Our target is bacterial nicotinamide-nucleotide adenylyltransferase.

Target sequence: MAKPTCVFIGRFQPFHNGHLMVLKGMVKLCDKVKVVIGSSDKSNSKDNPFDIRERKEMIQRALQDENIIPLHDVELLELADDPSDDAWADKCAAKISPCDACWSGDSSVLSLMKTRGIEGREIKEVPGISATEIRKRMSQAGNWQEMVPKAVAQYLFEIEGEQRVAKM

Starting nanobody, numbered sequentially rather than by an antibody scheme: QVQLQESGGGLVQAGGSLRLSCKASGITVSLYLMTWYRQAPGKERELVALIFSDGLPETVDSVKGRFTISRDNVQNTVYLEMNNLKPEDTAVYYCNADLVGSREDYWGQGTQVTVSS

Every structure and every effect on binding here is computed, and none has been tested by experiment.

## Variant 1: positions 31, 50 and 54

We begin with Leu31Gly, Leu50Tyr and Asp54Glu in the binder. Leu31 grazes target Met21, Leu50 rests against target Gly25, Lys28 and Leu29, and Asp54 hydrogen-bonds to the backbone of target Lys124. This variant is predicted to behave as a severely compromised binder. No reliable complex emerges, and we cannot single out a cause. The starting design remains the current lead.

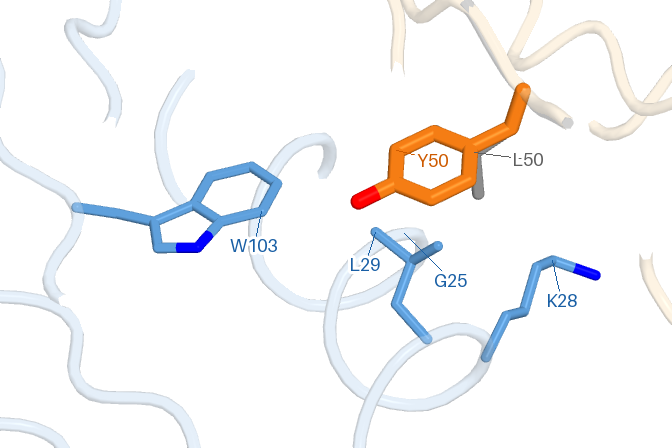
Leu50Tyr overlaid on the earlier pose near target Gly25, Lys28, Leu29 and Trp103, with the old side chain gray, the new one orange and target residues blue. Dashes in these pictures mark polar contacts in a single prediction; the text goes by what most predictions agree on, which may be fewer bonds.

## Variant 2: positions 52, 102 and 103

Next come Phe52Asn, Ser102Gly and Arg103Ser. Phe52 lies against target Met21, Val22, Gly25, Leu29 and Trp103. Ser102 hardly reaches the target, while Arg103 hydrogen-bonds to its Asp65 backbone and Asn67. There is reason to expect that these mutations make binding much weaker. The model finds no convincing placement. Stripping an aromatic ring from a greasy patch is a plausible cause, though the arginine's bonds go too.

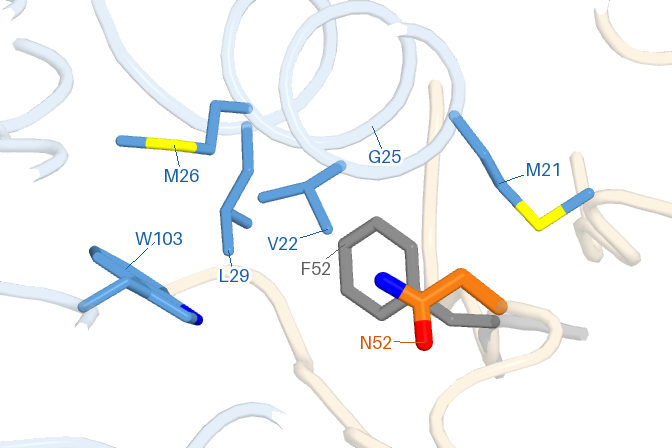
Phe52Asn beside target Met21, Val22, Gly25, Leu29 and Trp103.

## Variant 3: position 50

Leu50Phe alone changes the CDR2 leucine lying over target Gly25, Lys28 and Leu29. Against the target, it makes for a worse binder in the prediction. The ring touches the same residues, but binder Leu47 loses target Leu29, and binder Leu56 shifts from target Trp103 to Arg121. The extra bulk probably unsettles its neighbors.

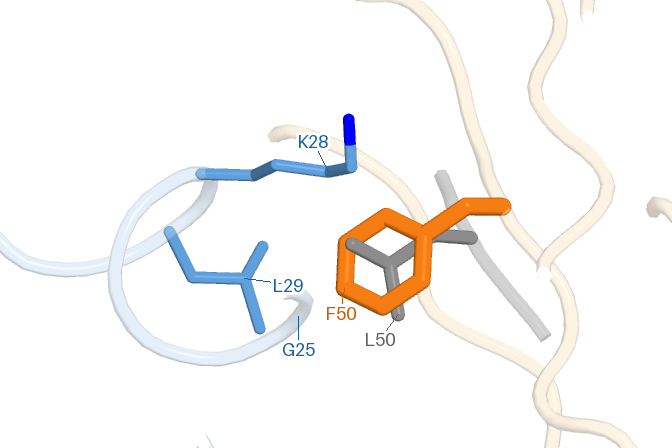
Leu50Phe with target Gly25, Lys28 and Leu29.

## Variant 4: position 33

Leu33Ser replaces a CDR1 side chain that leans on target Met21, Lys24 and Lys28. With this mutation, the binder may well bind far less avidly, the model suggests. It docks differently, with Ser33 just brushing target Gly128, Ile129 and Ser130. Leucine's nonpolar bulk seems to help hold the original orientation.

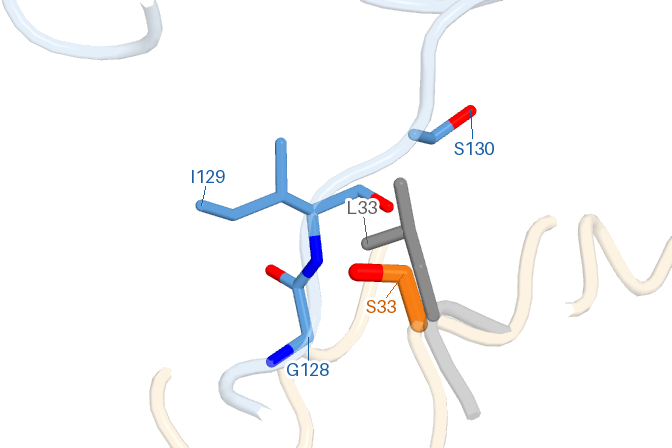
Leu33Ser with the two binders superposed, near target Gly128, Ile129 and Ser130.

## Variant 5: positions 50, 52 and 54

Now we combine Leu50Glu, Phe52Thr and Asp54Tyr. The first two original residues cover the target helix around Gly25, and the third meets target Lys124. The variant is modeled as a badly compromised binder, with no trustworthy pose. Trading two hydrophobic residues for a charged one and a small polar one could explain this, so we learn little about the tyrosine.

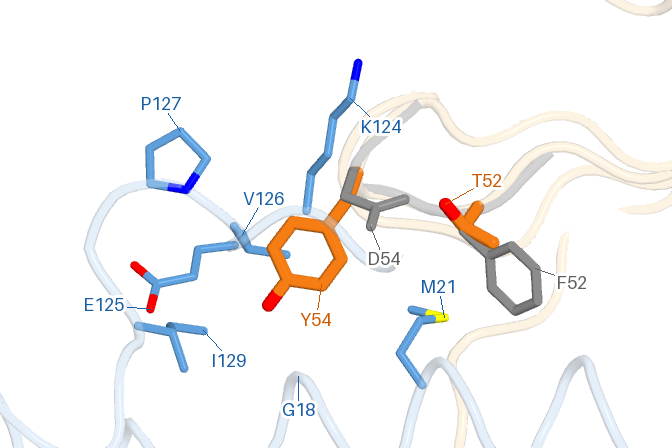
Asp54Tyr and Phe52Thr overlaid on the earlier pose, near target Met21, Lys124, Val126 and Pro127.

## Variant 6: position 50

Leu50His changes only the leucine facing target Gly25, Lys28 and Leu29. We have reason to expect much weaker binding. No dependable complex forms in the model. Histidine is flat and polar, probably a poor match for a surface that offers mostly hydrocarbon.

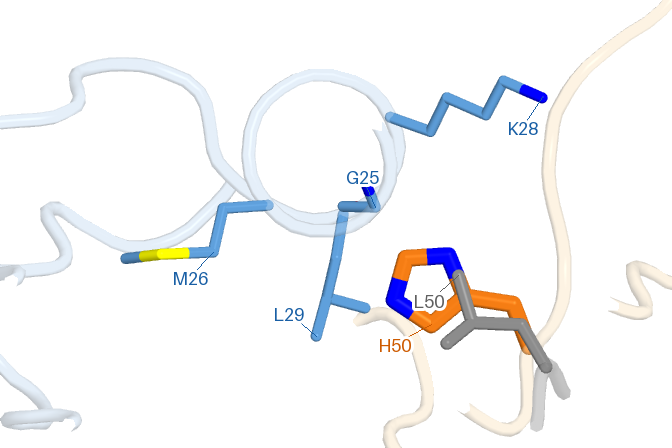
Leu50His beside target Gly25, Met26, Lys28 and Leu29.

## Variant 7: positions 35, 50 and 102

Here the mutations are Thr35Tyr, Leu50Met and Ser102Val. Thr35 skims target Lys28, Leu50 sits against that same lysine, and Ser102 skims target Lys24 and Glu66. Together they make for a far worse predicted binder, without a settled pose. Tyrosine may crowd the lysine, but methionine and valine cannot be cleared.

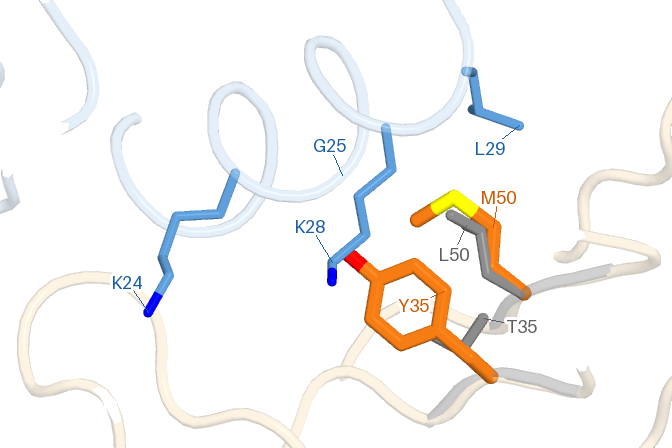
Leu50Met and Thr35Tyr overlaid on the earlier pose, near target Lys24, Gly25, Lys28 and Leu29.

## Variant 8: positions 33, 54 and 96

Consider Leu33Asp, Asp54Tyr and Asn96Trp. Leu33 contacts target Met21, Lys24 and Lys28, Asp54 meets target Lys124, and Asn96 has no steady partner. With these, we expect the binder to hold on far less avidly.

Tyr54 nestles against target Val22, Ile123 and Lys124 and hydrogen-bonds to target Trp103, while Trp96 reaches target Lys28. But Asp33 keeps only target Met21, and binder Tyr37 loses its hydrogen bond to target Lys28. Disruption along the helix may outweigh the new contacts.

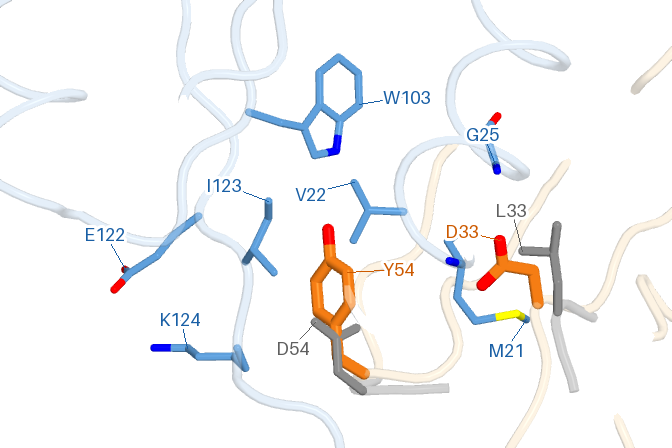
Asp54Tyr and Leu33Asp among target Met21, Val22, Trp103, Ile123 and Lys124.

## Variant 9: position 50

Leu50Thr shortens the side chain spanning target Gly25, Lys28 and Leu29. This variant is predicted to act as a greatly compromised binder. Threonine reaches only Leu29, and the bond from binder Tyr37 to target Lys28 disappears. Since larger and more polar replacements also fare poorly, the site appears to want leucine's particular size and shape.

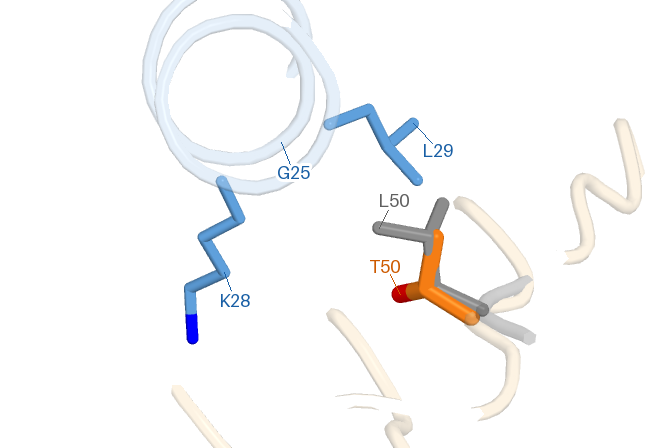
Leu50Thr with target Gly25, Lys28 and Leu29.

## Variant 10: position 56

Leu56Arg alters a CDR2 residue that touches target Trp103. There is reason to expect binding that is neither appreciably stronger nor weaker. The arginine gives up that contact and sits near the like charge of target Arg121, which suggests a tolerant edge position. We keep the starting design.

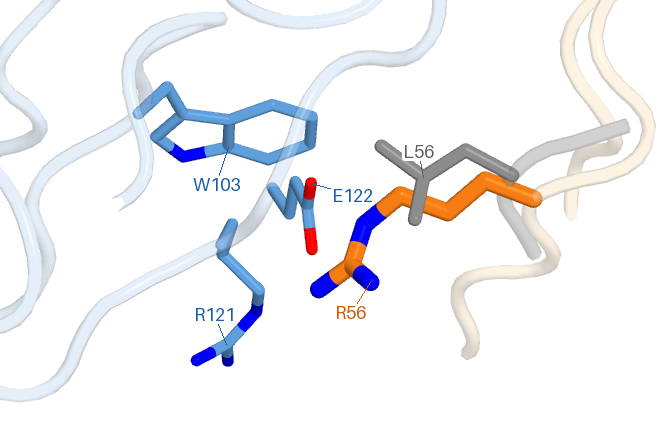
Leu56Arg near target Trp103, Arg121 and Glu122.

## Variant 11: positions 56, 98 and 100

We turn to Leu56Glu, Asp98Tyr and Val100Gln. Leu56 touches target Trp103. In CDR3, Asp98 forms a salt bridge with target Lys24, and Val100 lies against target Asn17, Leu20 and Met21. The trio makes for a much worse binder in the calculation, which yields no credible arrangement. Losing both the salt bridge and a nonpolar contact is a likely reason, though their shares are unknown.

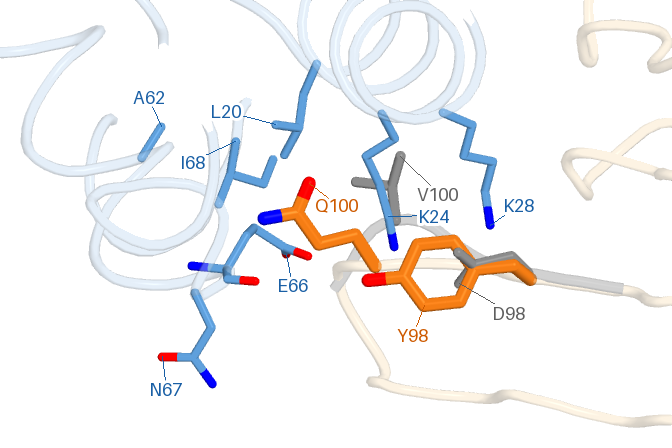
Val100Gln and Asp98Tyr overlaid on the earlier pose, near target Leu20, Lys24, Lys28 and Glu66.

## Variant 12: position 54

Asp54Phe replaces the aspartate that touches target Lys124 and hydrogen-bonds to its backbone. With it, the binder may well bind more avidly, according to the model. The ring settles against target Val22, Ile123 and Lys124, much as tyrosine does in variant 8. Covering this nonpolar surface apparently repays the lost hydrogen bond, along with another lost between the binder's Leu99 backbone and target Lys24. This becomes the current lead.

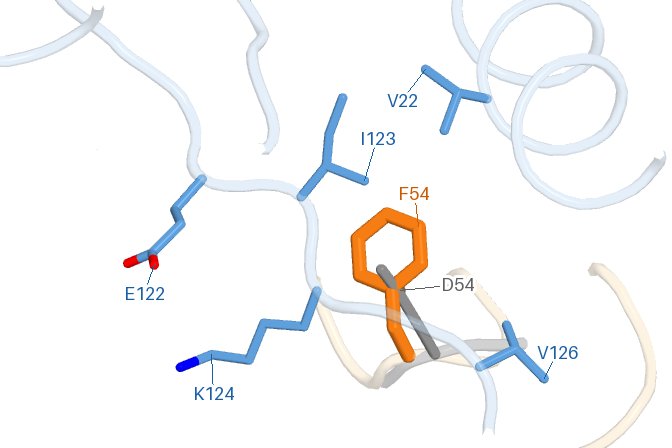
Asp54Phe against target Val22, Ile123, Lys124 and Val126.

## Variant 13: position 53

On that background, Ser53Ala removes a hydroxyl from a residue touching target Met21. The variant is predicted to behave about the same as the current lead. Alanine keeps Met21 and adds target Val126, so the hydroxyl seems dispensable. The current lead is unchanged.

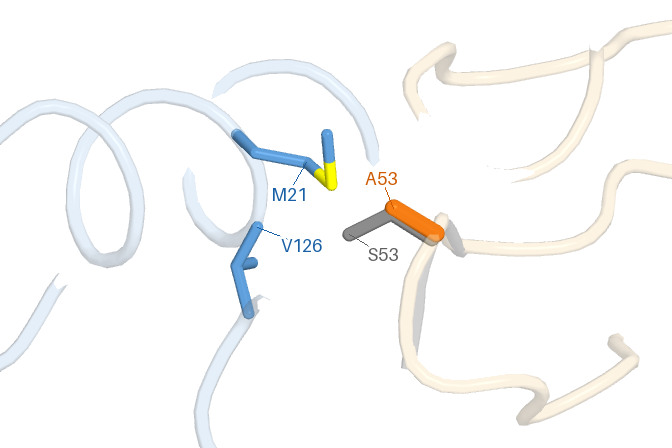
Ser53Ala beside target Met21 and Val126.

## Variant 14: positions 33, 35 and 101

Next are Leu33Trp, Thr35Ala and Gly101Val. Leu33 now rests on target Met21 and Lys24, Thr35 grazes target Lys28, and Gly101 lightly meets target Asn17, Leu20 and Glu66. We have reason to expect far weaker binding, and no pose is convincing. Tryptophan may be too large here, or valine may strain CDR3.

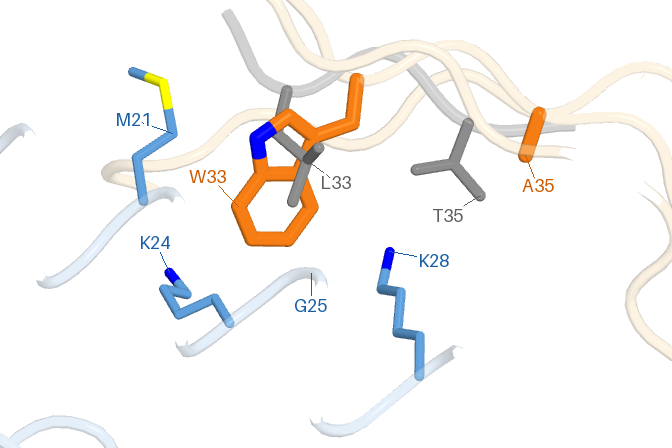
Leu33Trp and Thr35Ala near target Met21, Lys24, Gly25 and Lys28.

## Variant 15: positions 53, 57 and 101

Ser53Ala returns, joined by Pro57Ala and Gly101Ser. Ser53 touches target Met21, Pro57 has no lasting contact, and Gly101 only brushes the target. Against the target, these make for a better predicted binder, and all three pass into the current lead.

Their own contacts hardly change. Elsewhere, the binder's Val100 backbone gains a hydrogen bond to target Lys24, and binder Asp98 and Arg103 settle against target Lys24 and Glu66 respectively, while a few other contacts lapse. The loops may sit more favorably, but we cannot credit any single mutation.

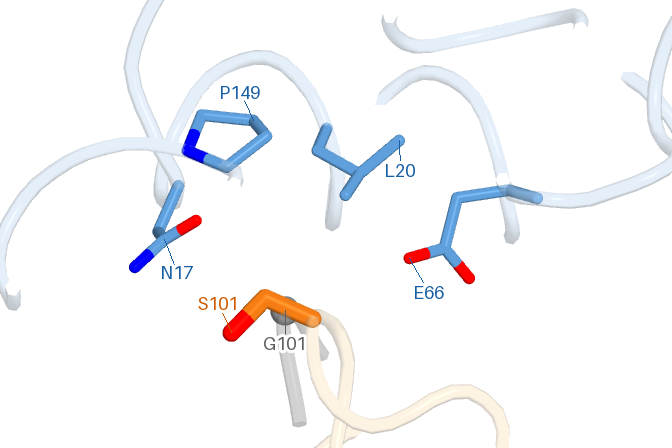
Gly101Ser near target Asn17, Leu20, Glu66 and Pro149.

## Variant 16: positions 33, 35 and 52

Now take Leu33Tyr, Thr35Ile and Phe52Arg. Leu33 contacts target Lys24, Thr35 skims target Lys28, and Phe52 covers target Met21, Val22, Gly25 and Trp103. With these, the binder is expected to bind much less avidly. The model cannot place it reliably. A charge in that hydrophobic patch is a likely problem, though added bulk at 33 and 35 could contribute.

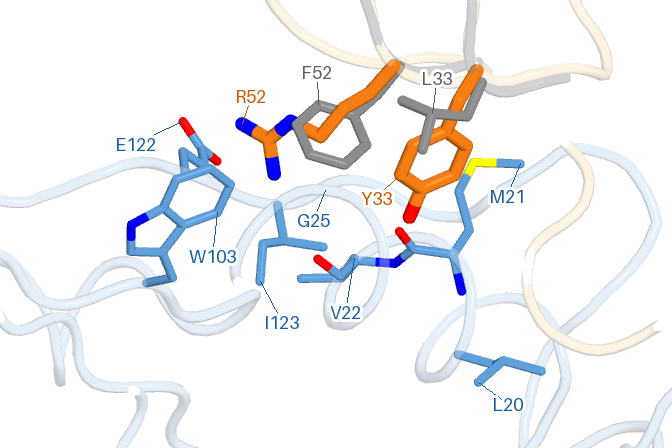
Phe52Arg and Leu33Tyr overlaid on the earlier pose, near target Met21, Val22, Gly25 and Trp103.

## Variant 17: position 53

Ala53Thr enlarges the residue touching target Met21. This variant is predicted to behave as a compromised binder and is set aside. Threonine keeps that contact, and binder Leu33 even regains target Met21 and Lys28, so the contacts do not explain the decline. Perhaps a branched side chain suits this spot less well than serine or alanine.

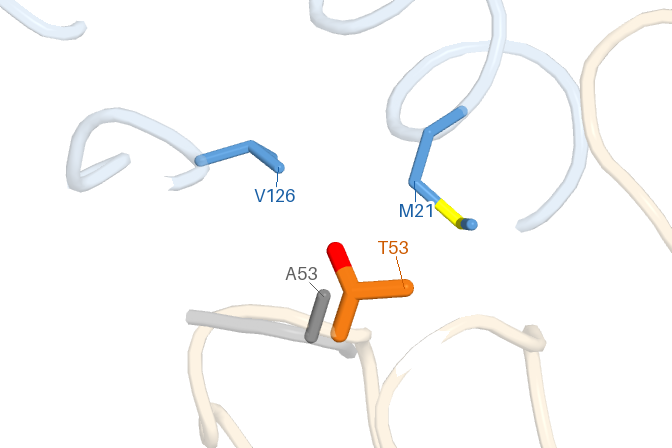
Ala53Thr beside target Met21 and Val126.

## What this target wants

Our best design is variant 15, carrying Ser53Ala, Asp54Phe, Pro57Ala and Gly101Ser. It is predicted to bind far better than the starting nanobody, with a confidently modeled interface.

Final sequence: QVQLQESGGGLVQAGGSLRLSCKASGITVSLYLMTWYRQAPGKERELVALIFAFGLAETVDSVKGRFTISRDNVQNTVYLEMNNLKPEDTAVYYCNADLVSSREDYWGQGTQVTVSS

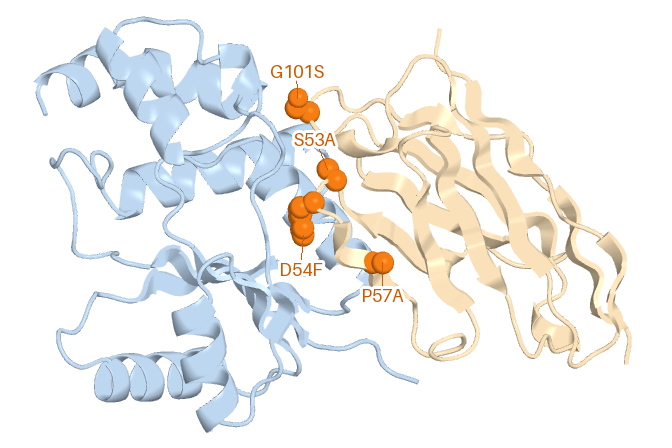
The whole final complex, with the target pale blue, the binder pale orange and the side chains that differ from the start as orange spheres.

The predictions favor close hydrophobic cover of the target helix from Met21 to Leu29. On the binder, that means leucine at 33 and 50 and phenylalanine at 52, although 52 is only ever changed alongside other positions. Phenylalanine at 54 extends the cover toward target Ile123 and Lys124, and it is the one gain traced to a single mutation. Position 53 does best small, while 56 tolerates arginine. Ala57 and Ser101 are supported only together with Ala53.

Around this core, the favored model keeps binder Tyr37 bonded to target Lys28, Val100 against target Leu20 and Met21, and salt bridges from binder Asp98 to target Lys24 and from binder Glu58 to target Arg121. None of these is tested alone. What the predictions would have us avoid is resizing Leu50, branching at 53, or putting polar or charged side chains in place of the leucines and phenylalanine that face the helix.